Fitting a helical minibinder to an HNH endonuclease

The surface this binder covers, on an HNH endonuclease from Actinomycetota, is made of a short stretch of helix, the loop that follows it, and a neighbouring strand with its own loop. It mixes nonpolar side chains with positively charged arginines, and the 72-residue binder lays two helices across it. All structures and binding changes described here are computational predictions, not laboratory measurements.

Target sequence: MSAVVDDVGAKRWVTQCALSRICGICAEPLGRPVAFLGTPDEIAHNALHLPPMHAGCADAHRRTTAADPAWQVVLTAGFEFVRAAKEDDDRRPTFQPNSLLPADSGG

Starting binder sequence: SEKEEEIKELIEMFISAIILYSNKIKSLFKELRSNPSSKDRRRIRRKILMTLRDFIESPENFPEYILKVANQ

Folding the sequences together gives this model.
């Protein structure tokens, strides 16, 4: 799969990013912090659907895809990647950040 | 079968990840061969070790994930 992807949220791509620990936007290795984009509902349920990203990549992607003004950036040191159960209506895997950081982490 | 195709795709993803990290490490070794300063050499060596550790010690390790899928 190439680094330029039309559907950042495609199941195959998000799985690649999760398991390889690469940014969903630029395909370079992640570090710390890891960023996610999520709606308030996704964040409240701790079940995000877009791949992990560099903080700068997440912010840039949010700005260029102004399709949902409710998008928020979540910064975390770690996350879990969860497959959908066979009986679930929503077949998308989810990301569950588990070590949240302040939004303005410089470090 | 569908399970076999899923496992094949995961193996292909694993191979792609190995290539990506290998190319990153090769690029860092190329920087070392350019005879950088002592500070830059230490920084580059640290990056190599951190890149390798991030790939190998990820809690979402590909082999374990593939085995989990195979054992469903």
């Amino acid at each position: 799969m190439s680094a330029v992807v039309d559907d950042v949220g495609a199941k195959r791509w998000v799985t690649q990013c999760a398991l390889s620990r690469i940014c969903g936007i630029c395909a370079e290795p992640l570090g710390r912090p890891v960023a996610f984009l999520g709606t308030p509902d996704e964040i409240a349920h701790n079940a995000l659907h877009l791949p992990p990203m560099h903080a700068g990549c997440a912010d840039a992607h949010r700005r260029t895809t102004a399709a949902d003004p409710a998008w928020q950036v979540v910064l975390t040191a770690g996350f879990e990647f969860v497959r959908a159960a066979k009986e679930d209506d929503d077949r998308r895997p989810t990301f569950q950040p588990n070590s949240l950081l302040p939004a303005d982490s410089g470090g | 079968s569908e399970k076999e195709e899923e496992i094949k795709e995961l193996i292909e993803m694993f191979i792609s990840a190995i290539i990506l990290y290998s190319n990153k490490i090769k690029s860092l070794f190329k920087e070392l061969r350019s005879n950088p300063s002592s500070k830059d050499r230490r920084r580059i060596r640290r990056k190599i070790l951190m890149t390798l550790r991030d790939f190998i010690e990820s809690p979402e390790n590909f082999p374990e994930y593939i085995l989990k899928v195979a054992n469903q």

At the outset, the binder's first helix runs past target Arg12, Gln16, Ser20 and Pro29, while its second gathers around target Leu19 and extends toward Arg83. Each variant is compared with the reference, the best design so far, which begins as the starting sequence.

With Leu20→His/Glu60→Lys/Phe62→Arg, predicted affinity is much lower. In the reference, binder Leu20 rests against target Ile22 and Pro29, Glu60 against target Leu19, and Phe62 against target Leu19 and Ser20. The variant cannot be placed reliably on the target. Losing two hydrophobic side chains and adding positive charge near arginines could both hurt, but their effects cannot be separated here.

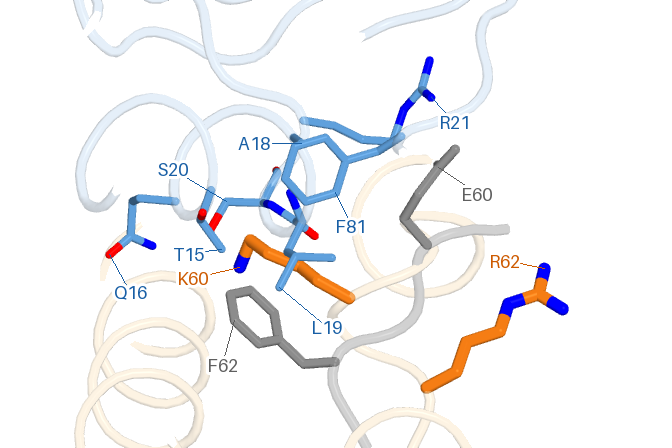
Glu60→Lys and Phe62→Arg overlaid on the reference pose near target Leu19 and Ser20, with old side chains gray, new ones orange and target residues blue. In every panel, a dashed line is a polar contact in that particular model; the text follows the consensus of the predictions, so the two can differ.

Phe62→His alone is expected to reduce affinity sharply. The phenyl ring on the second helix covers target Leu19 and Ser20, and with histidine no dependable binding arrangement emerges. A smaller, more polar ring is probably a poor partner for the leucine.

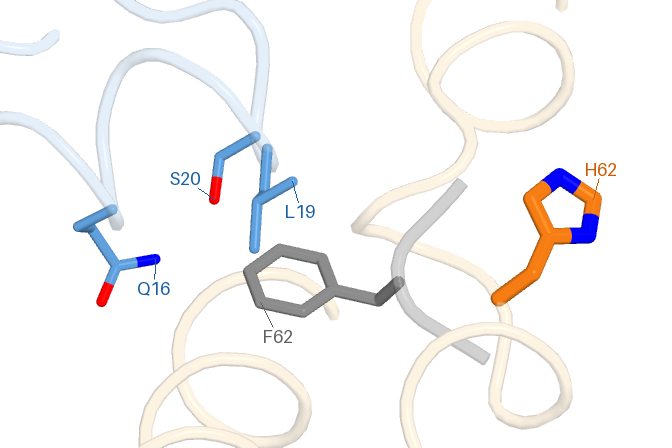
Phe62→His overlaid on the reference pose beside target Gln16, Leu19 and Ser20.

For Glu12→Ala/Phe62→Glu/Tyr65→Ala, predicted affinity is far lower. Besides replacing Phe62, these swaps remove binder Glu12's salt bridge to target Arg12 and the Tyr65 ring that lies against target Leu19, Phe81 and Arg83. The binder's position becomes uncertain, and no one swap can take the blame.

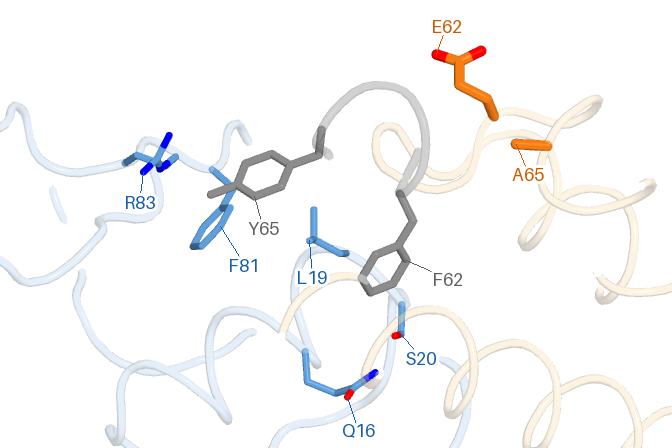
Tyr65→Ala and Phe62→Glu on the reference pose, with target Leu19, Phe81 and Arg83.

Leu20→Asp lowers predicted affinity greatly. This first-helix leucine touches target Ile22 and Pro29, whereas the aspartate variant yields no convincing complex. A carboxylate is costly to pull out of water, and these nonpolar neighbours likely offer little in return.

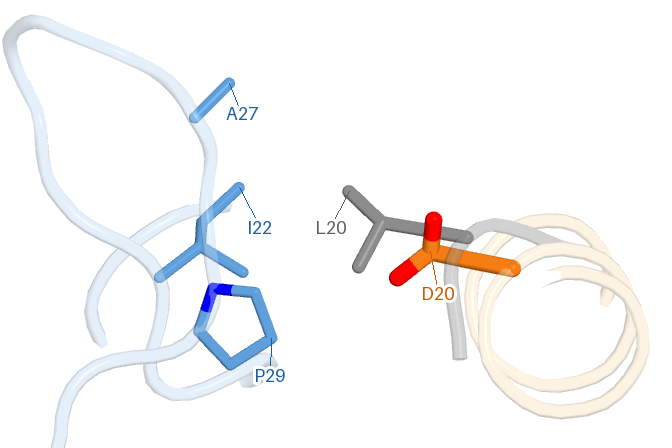
Leu20→Asp on the reference pose, near target Ile22 and Pro29.

Met13→Leu/Ser16→Asp/Ser58→Ala is expected to enhance affinity, and becomes the reference. Binder Leu13 keeps methionine's contacts with target Arg12, Thr15 and Gln16, including a backbone hydrogen bond to Gln16. Where binder Ser16 only grazed target Gln16, Asp16 forms a salt bridge with Arg12. On the second helix, position 58 trades target Arg21 for Ser20. Elsewhere, binder Tyr21 picks up target Ile22 and binder Leu20 lets go of Pro29. The new charge pair is a plausible contributor, though none of the swaps is tested alone.

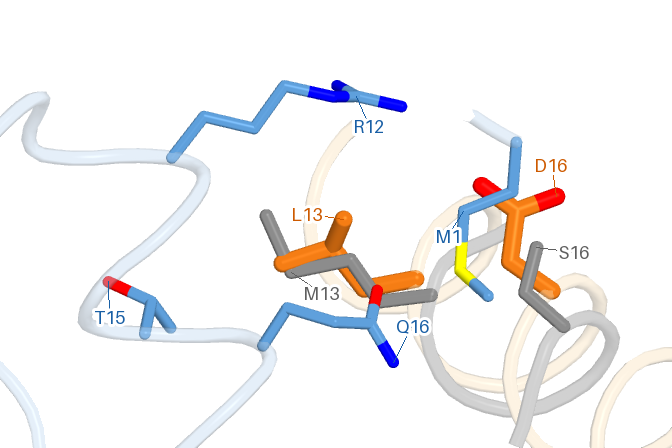
Met13→Leu and Ser16→Asp with target Arg12, Thr15 and Gln16.

With Asp54→Ser, predicted affinity is higher, and the swap is carried forward. The second-helix aspartate only brushes target Pro29 and Leu30. Serine is just as loosely engaged with these and with target Ser20 and Arg21, and binder Ala58 loses its contact with Ser20. The contacts do not explain the gain, although removing a charge beside a nonpolar stretch of loop may help.

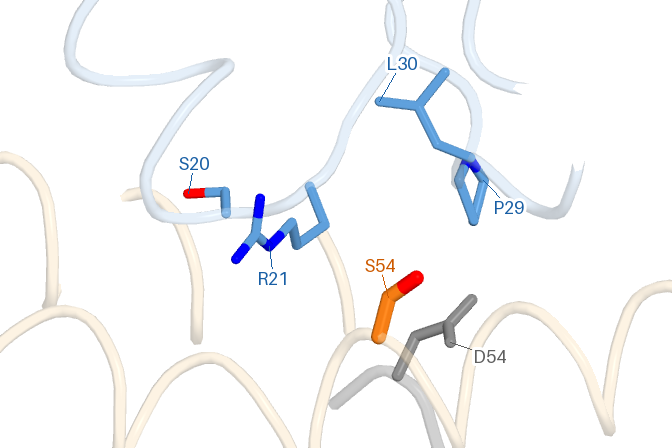
Asp54→Ser among target Ser20, Arg21, Pro29 and Leu30.

Phe62→Asn gives much lower predicted affinity. In the current reference the ring leans on target Leu19, and a small polar amide presumably cannot replace that surface. The variant has no reliable placement.

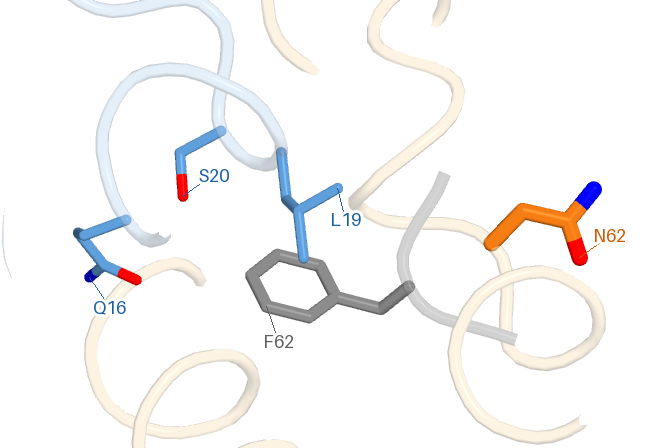
Phe62→Asn overlaid on the reference pose by target Gln16, Leu19 and Ser20.

Phe62→Ile is also expected to reduce affinity steeply. Isoleucine is hydrophobic, yet the ring's contact with target Leu19 again gives way to an uncertain complex. This suggests that shape matters here as well as greasiness.

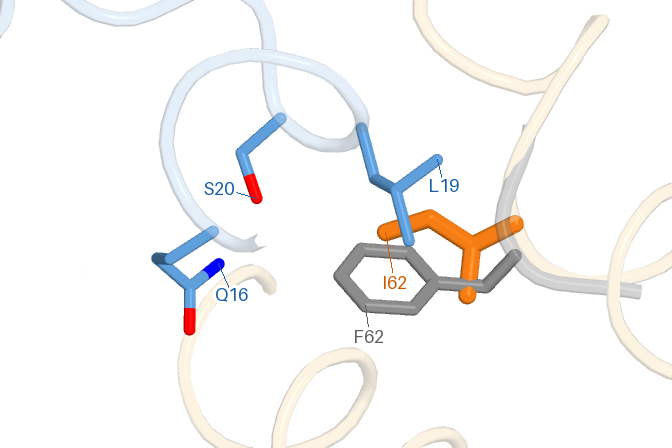
Phe62→Ile with target Gln16, Leu19 and Ser20.

Combining Phe62→Val/Val69→Ile/Gln72→Tyr leaves predicted affinity far lower. In the reference, binder Val69 touches target Arg83 and the terminal Gln72 hydrogen-bonds to it; the variant's contacts cannot be assigned with confidence. Losing the ring over target Leu19 could be enough, so little is learned about the other two swaps.

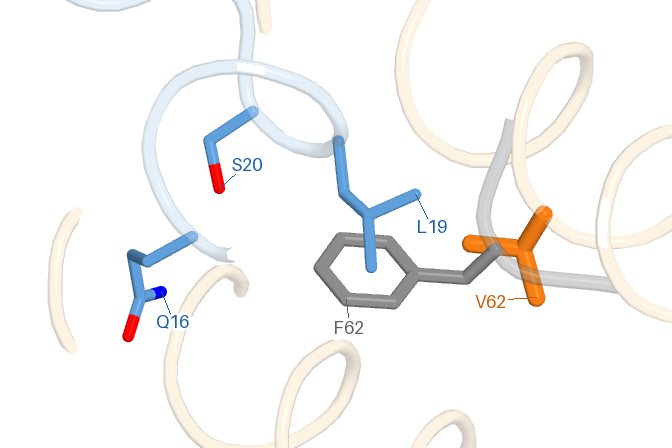
Phe62→Val beside target Gln16, Leu19 and Ser20.

After Asn61→Tyr, predicted affinity is lower. The second-helix asparagine both touches target Leu19 and hydrogen-bonds to its backbone. Tyrosine keeps the touch and reaches target Arg21, while binder Lys24 meets target Glu28, but the hydrogen bond is gone. The added packing apparently does not make up for it.

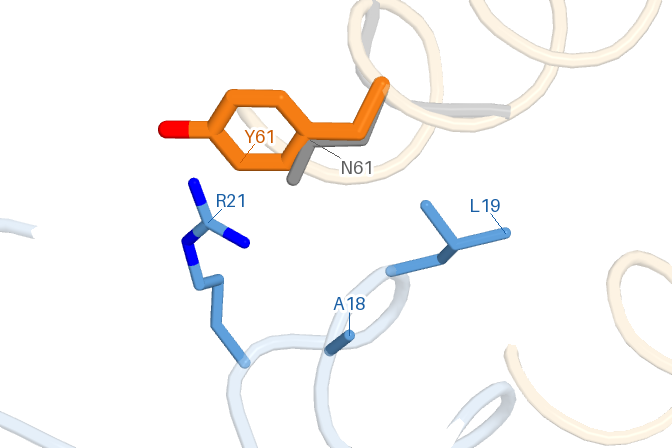
Asn61→Tyr near target Ala18, Leu19 and Arg21.

Tyr21→Phe is expected to enhance affinity, and joins the reference. Removing the hydroxyl from this first-helix ring gives up a hydrogen bond to the backbone of target Ser20, while the ring stays against Ser20 and Ile22. Perhaps that bond does not repay the cost of taking the hydroxyl out of water.

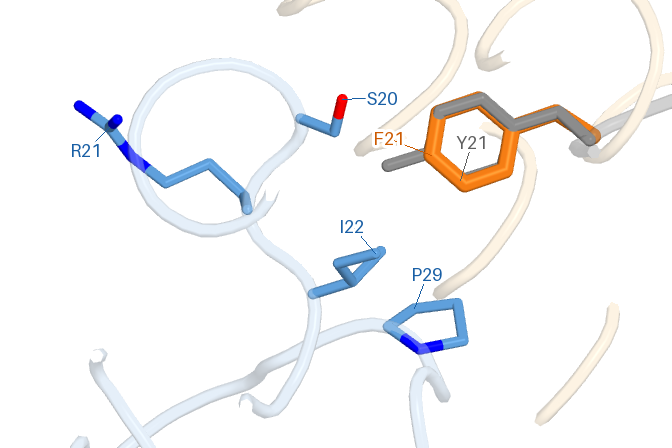
Tyr21→Phe with target Ser20, Arg21, Ile22 and Pro29.

Leu20→Glu makes predicted affinity much lower. By now binder Leu20 sits against target Met1, and glutamate finds no lasting partner. As with aspartate, an acid seems ill suited to a position whose neighbours on the target are nonpolar.

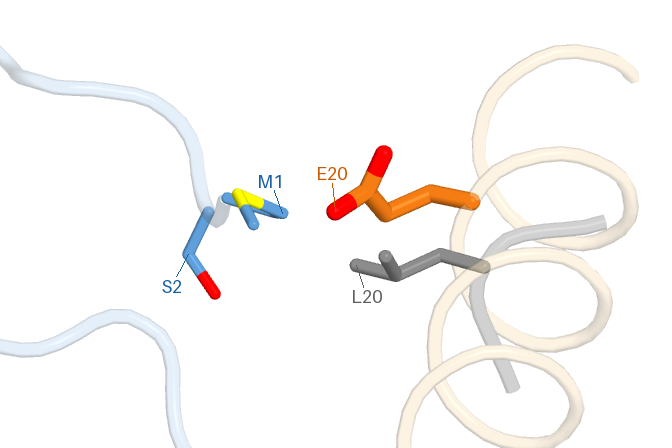
Leu20→Glu next to target Met1 and Ser2.

Met50→Ser is expected to reduce affinity substantially. Methionine stretches from the second helix to lie on target Pro29, which serine hardly reaches. The likely cost is the loss of hydrophobic cover over the proline ring.

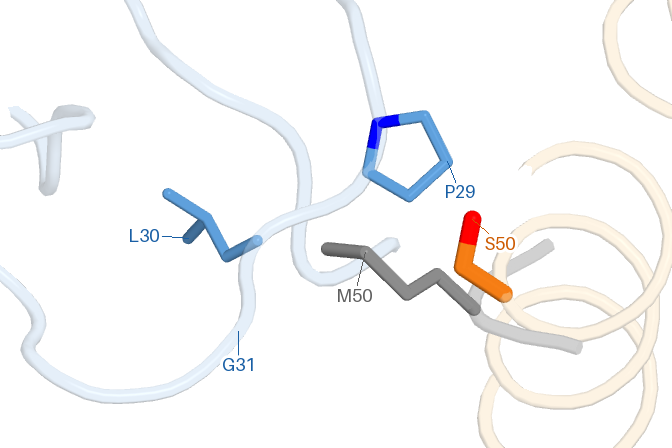
Met50→Ser by target Pro29, Leu30 and Gly31.

When Phe62→His is tried on the updated reference, predicted affinity is again far lower. Without the phenyl ring on target Leu19, the binder has no well-defined position. The swaps gained in the meantime evidently do not make that ring dispensable.

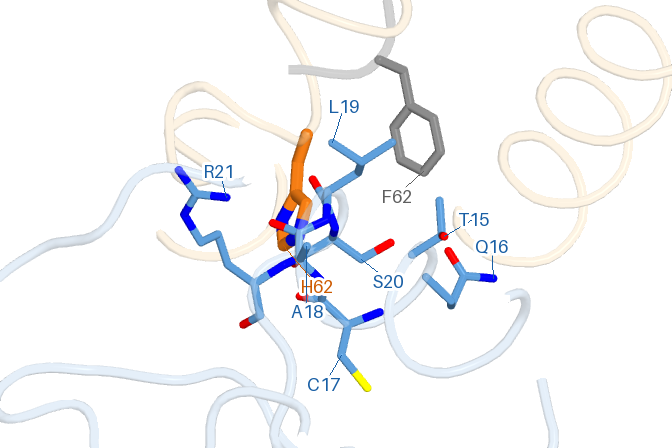
Phe62→His overlaid on the reference pose along target residues Thr15 to Arg21.

Glu9→Arg/Asn61→Leu/Phe62→Tyr has much lower predicted affinity. Binder Glu9 pairs with target Arg12, so arginine puts like charges together. Leucine's side chain cannot make Asn61's hydrogen bond to target Leu19, and tyrosine adds a hydroxyl to the ring beside that residue. Any of these might contribute, and there is no trustworthy complex to help tell them apart.

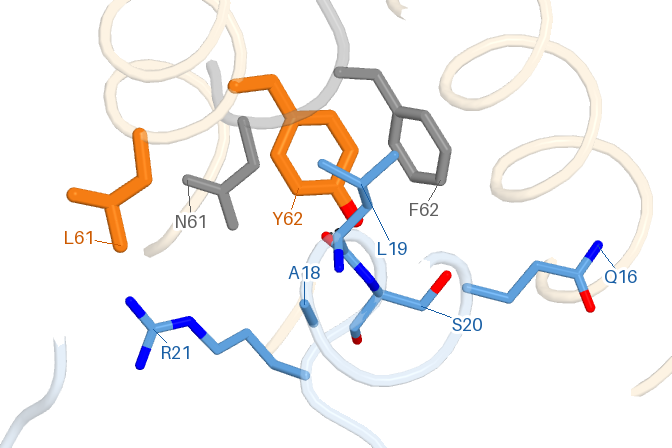
Phe62→Tyr and Asn61→Leu around target Leu19, Ser20 and Arg21.

Tyr65→Val is expected to reduce affinity strongly. Tyrosine spans target Leu19, Phe81 and Arg83, but valine reaches only Leu19. Binder Val69 and Gln72 also lose their hold on Arg83, and Glu9 its packing against target Arg12, although Ser54 gains contact with target Pro29. The large ring may help seat the whole end of the second helix.

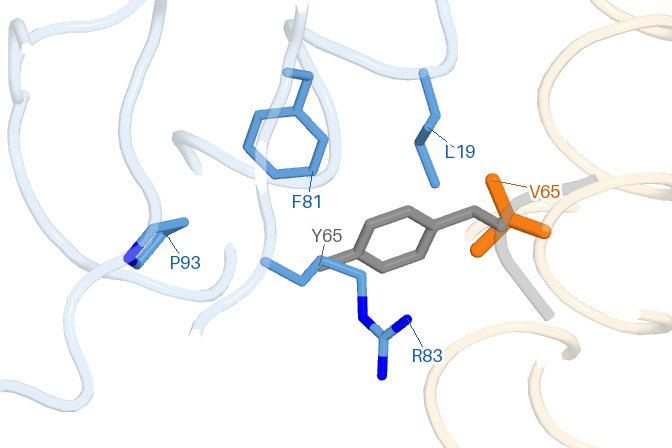
Tyr65→Val with target Leu19, Phe81, Arg83 and Pro93.

Ile44→Leu leaves predicted affinity essentially unchanged, so the reference keeps isoleucine. Neither side chain makes a consistent contact with the target from this second-helix position, which fits a neutral result for so conservative a swap.

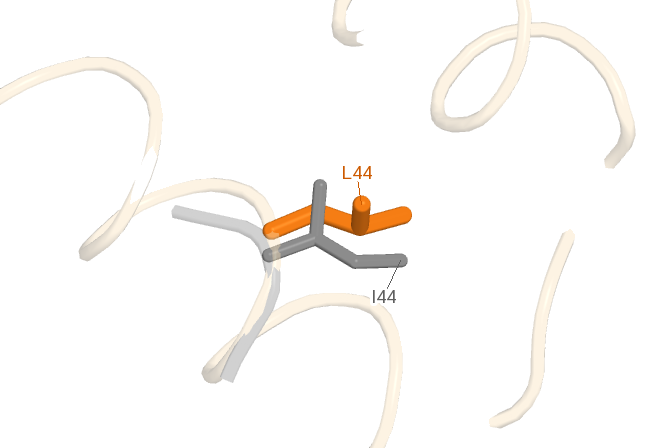
Ile44→Leu, with no target residue close enough to be drawn.

With Phe21→Ile, predicted affinity is much lower. The ring lies against target Ser20 and Ile22, whereas isoleucine merely skims Ser20. A new contact between binder Met50 and target Leu30 does not compensate. Since tyrosine also makes the ring contacts, this position seems to need aromatic reach.

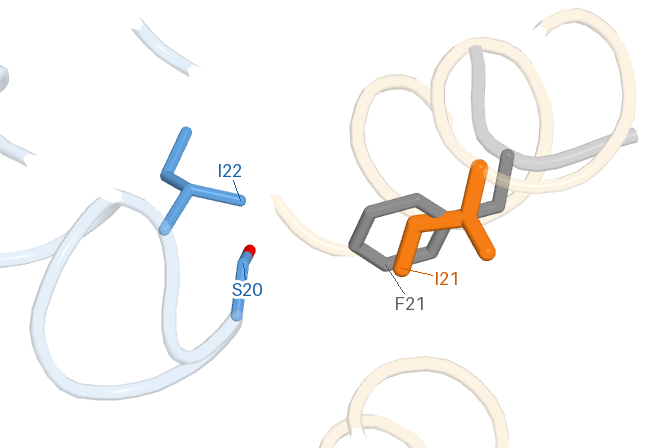
Phe21→Ile beside target Ser20 and Ile22.

For Gln72→Glu, predicted affinity is about the same, and the reference stands. The hydrogen bond to target Arg83 becomes a salt bridge. At the end of the chain, flexibility and competing water may leave a charge pair worth little more than the neutral bond.

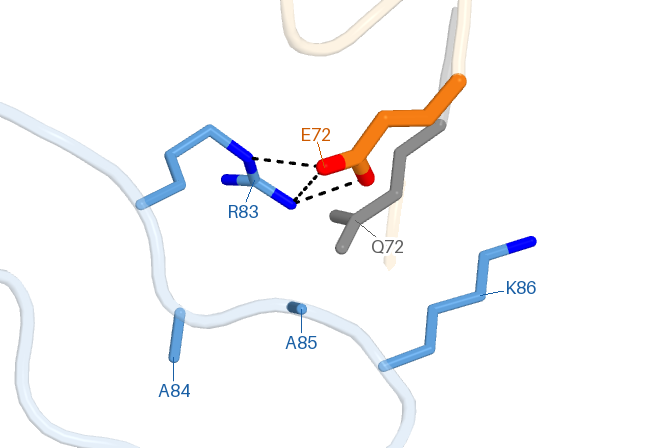
Gln72→Glu near target Arg83, Ala84, Ala85 and Lys86.

The best design overall carries Met13→Leu/Ser16→Asp/Tyr21→Phe/Asp54→Ser/Ser58→Ala. Its predicted affinity is far higher than that of the starting binder, and its interface is modelled with confidence.

Final binder sequence: SEKEEEIKELIELFIDAIILFSNKIKSLFKELRSNPSSKDRRRIRRKILMTLRSFIEAPENFPEYILKVANQ

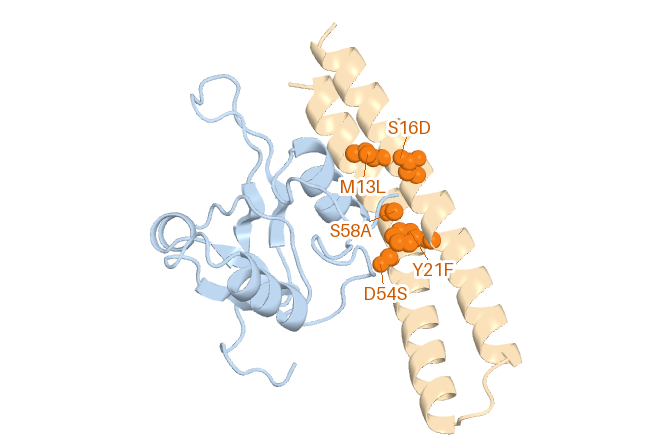
The whole final complex, with the target pale blue, the binder pale orange and side chains that differ from the start as orange spheres.

Against this target, the predictions favor aromatic rings around target Leu19, Ser20 and Ile22. Binder Phe62 covers Leu19, Tyr65 links that residue to target Phe81 and Arg83, and Phe21 lies on Ser20 and Ile22, where it fares better than tyrosine. They also favor Asn61 for its hydrogen bond to the target backbone, nonpolar side chains at binder positions 20 and 50, and serine over aspartate at 54.

Around that core, binder Glu9 and Glu12 pair with target Arg12, Glu6 with target Arg83, and Lys24 with target Glu28, while position 72 accepts glutamine or glutamate. Leu13, Asp16 and Ala58 are supported only as a set, and the Asp16 salt bridge is not among the final contacts. What the predictions argue against is putting an acid at binder position 20, trading the side chains at 21, 50 or 65 for short ones, giving up the hydrogen bond at 61 for bulk, or replacing Phe62, even with hydrophobic isoleucine.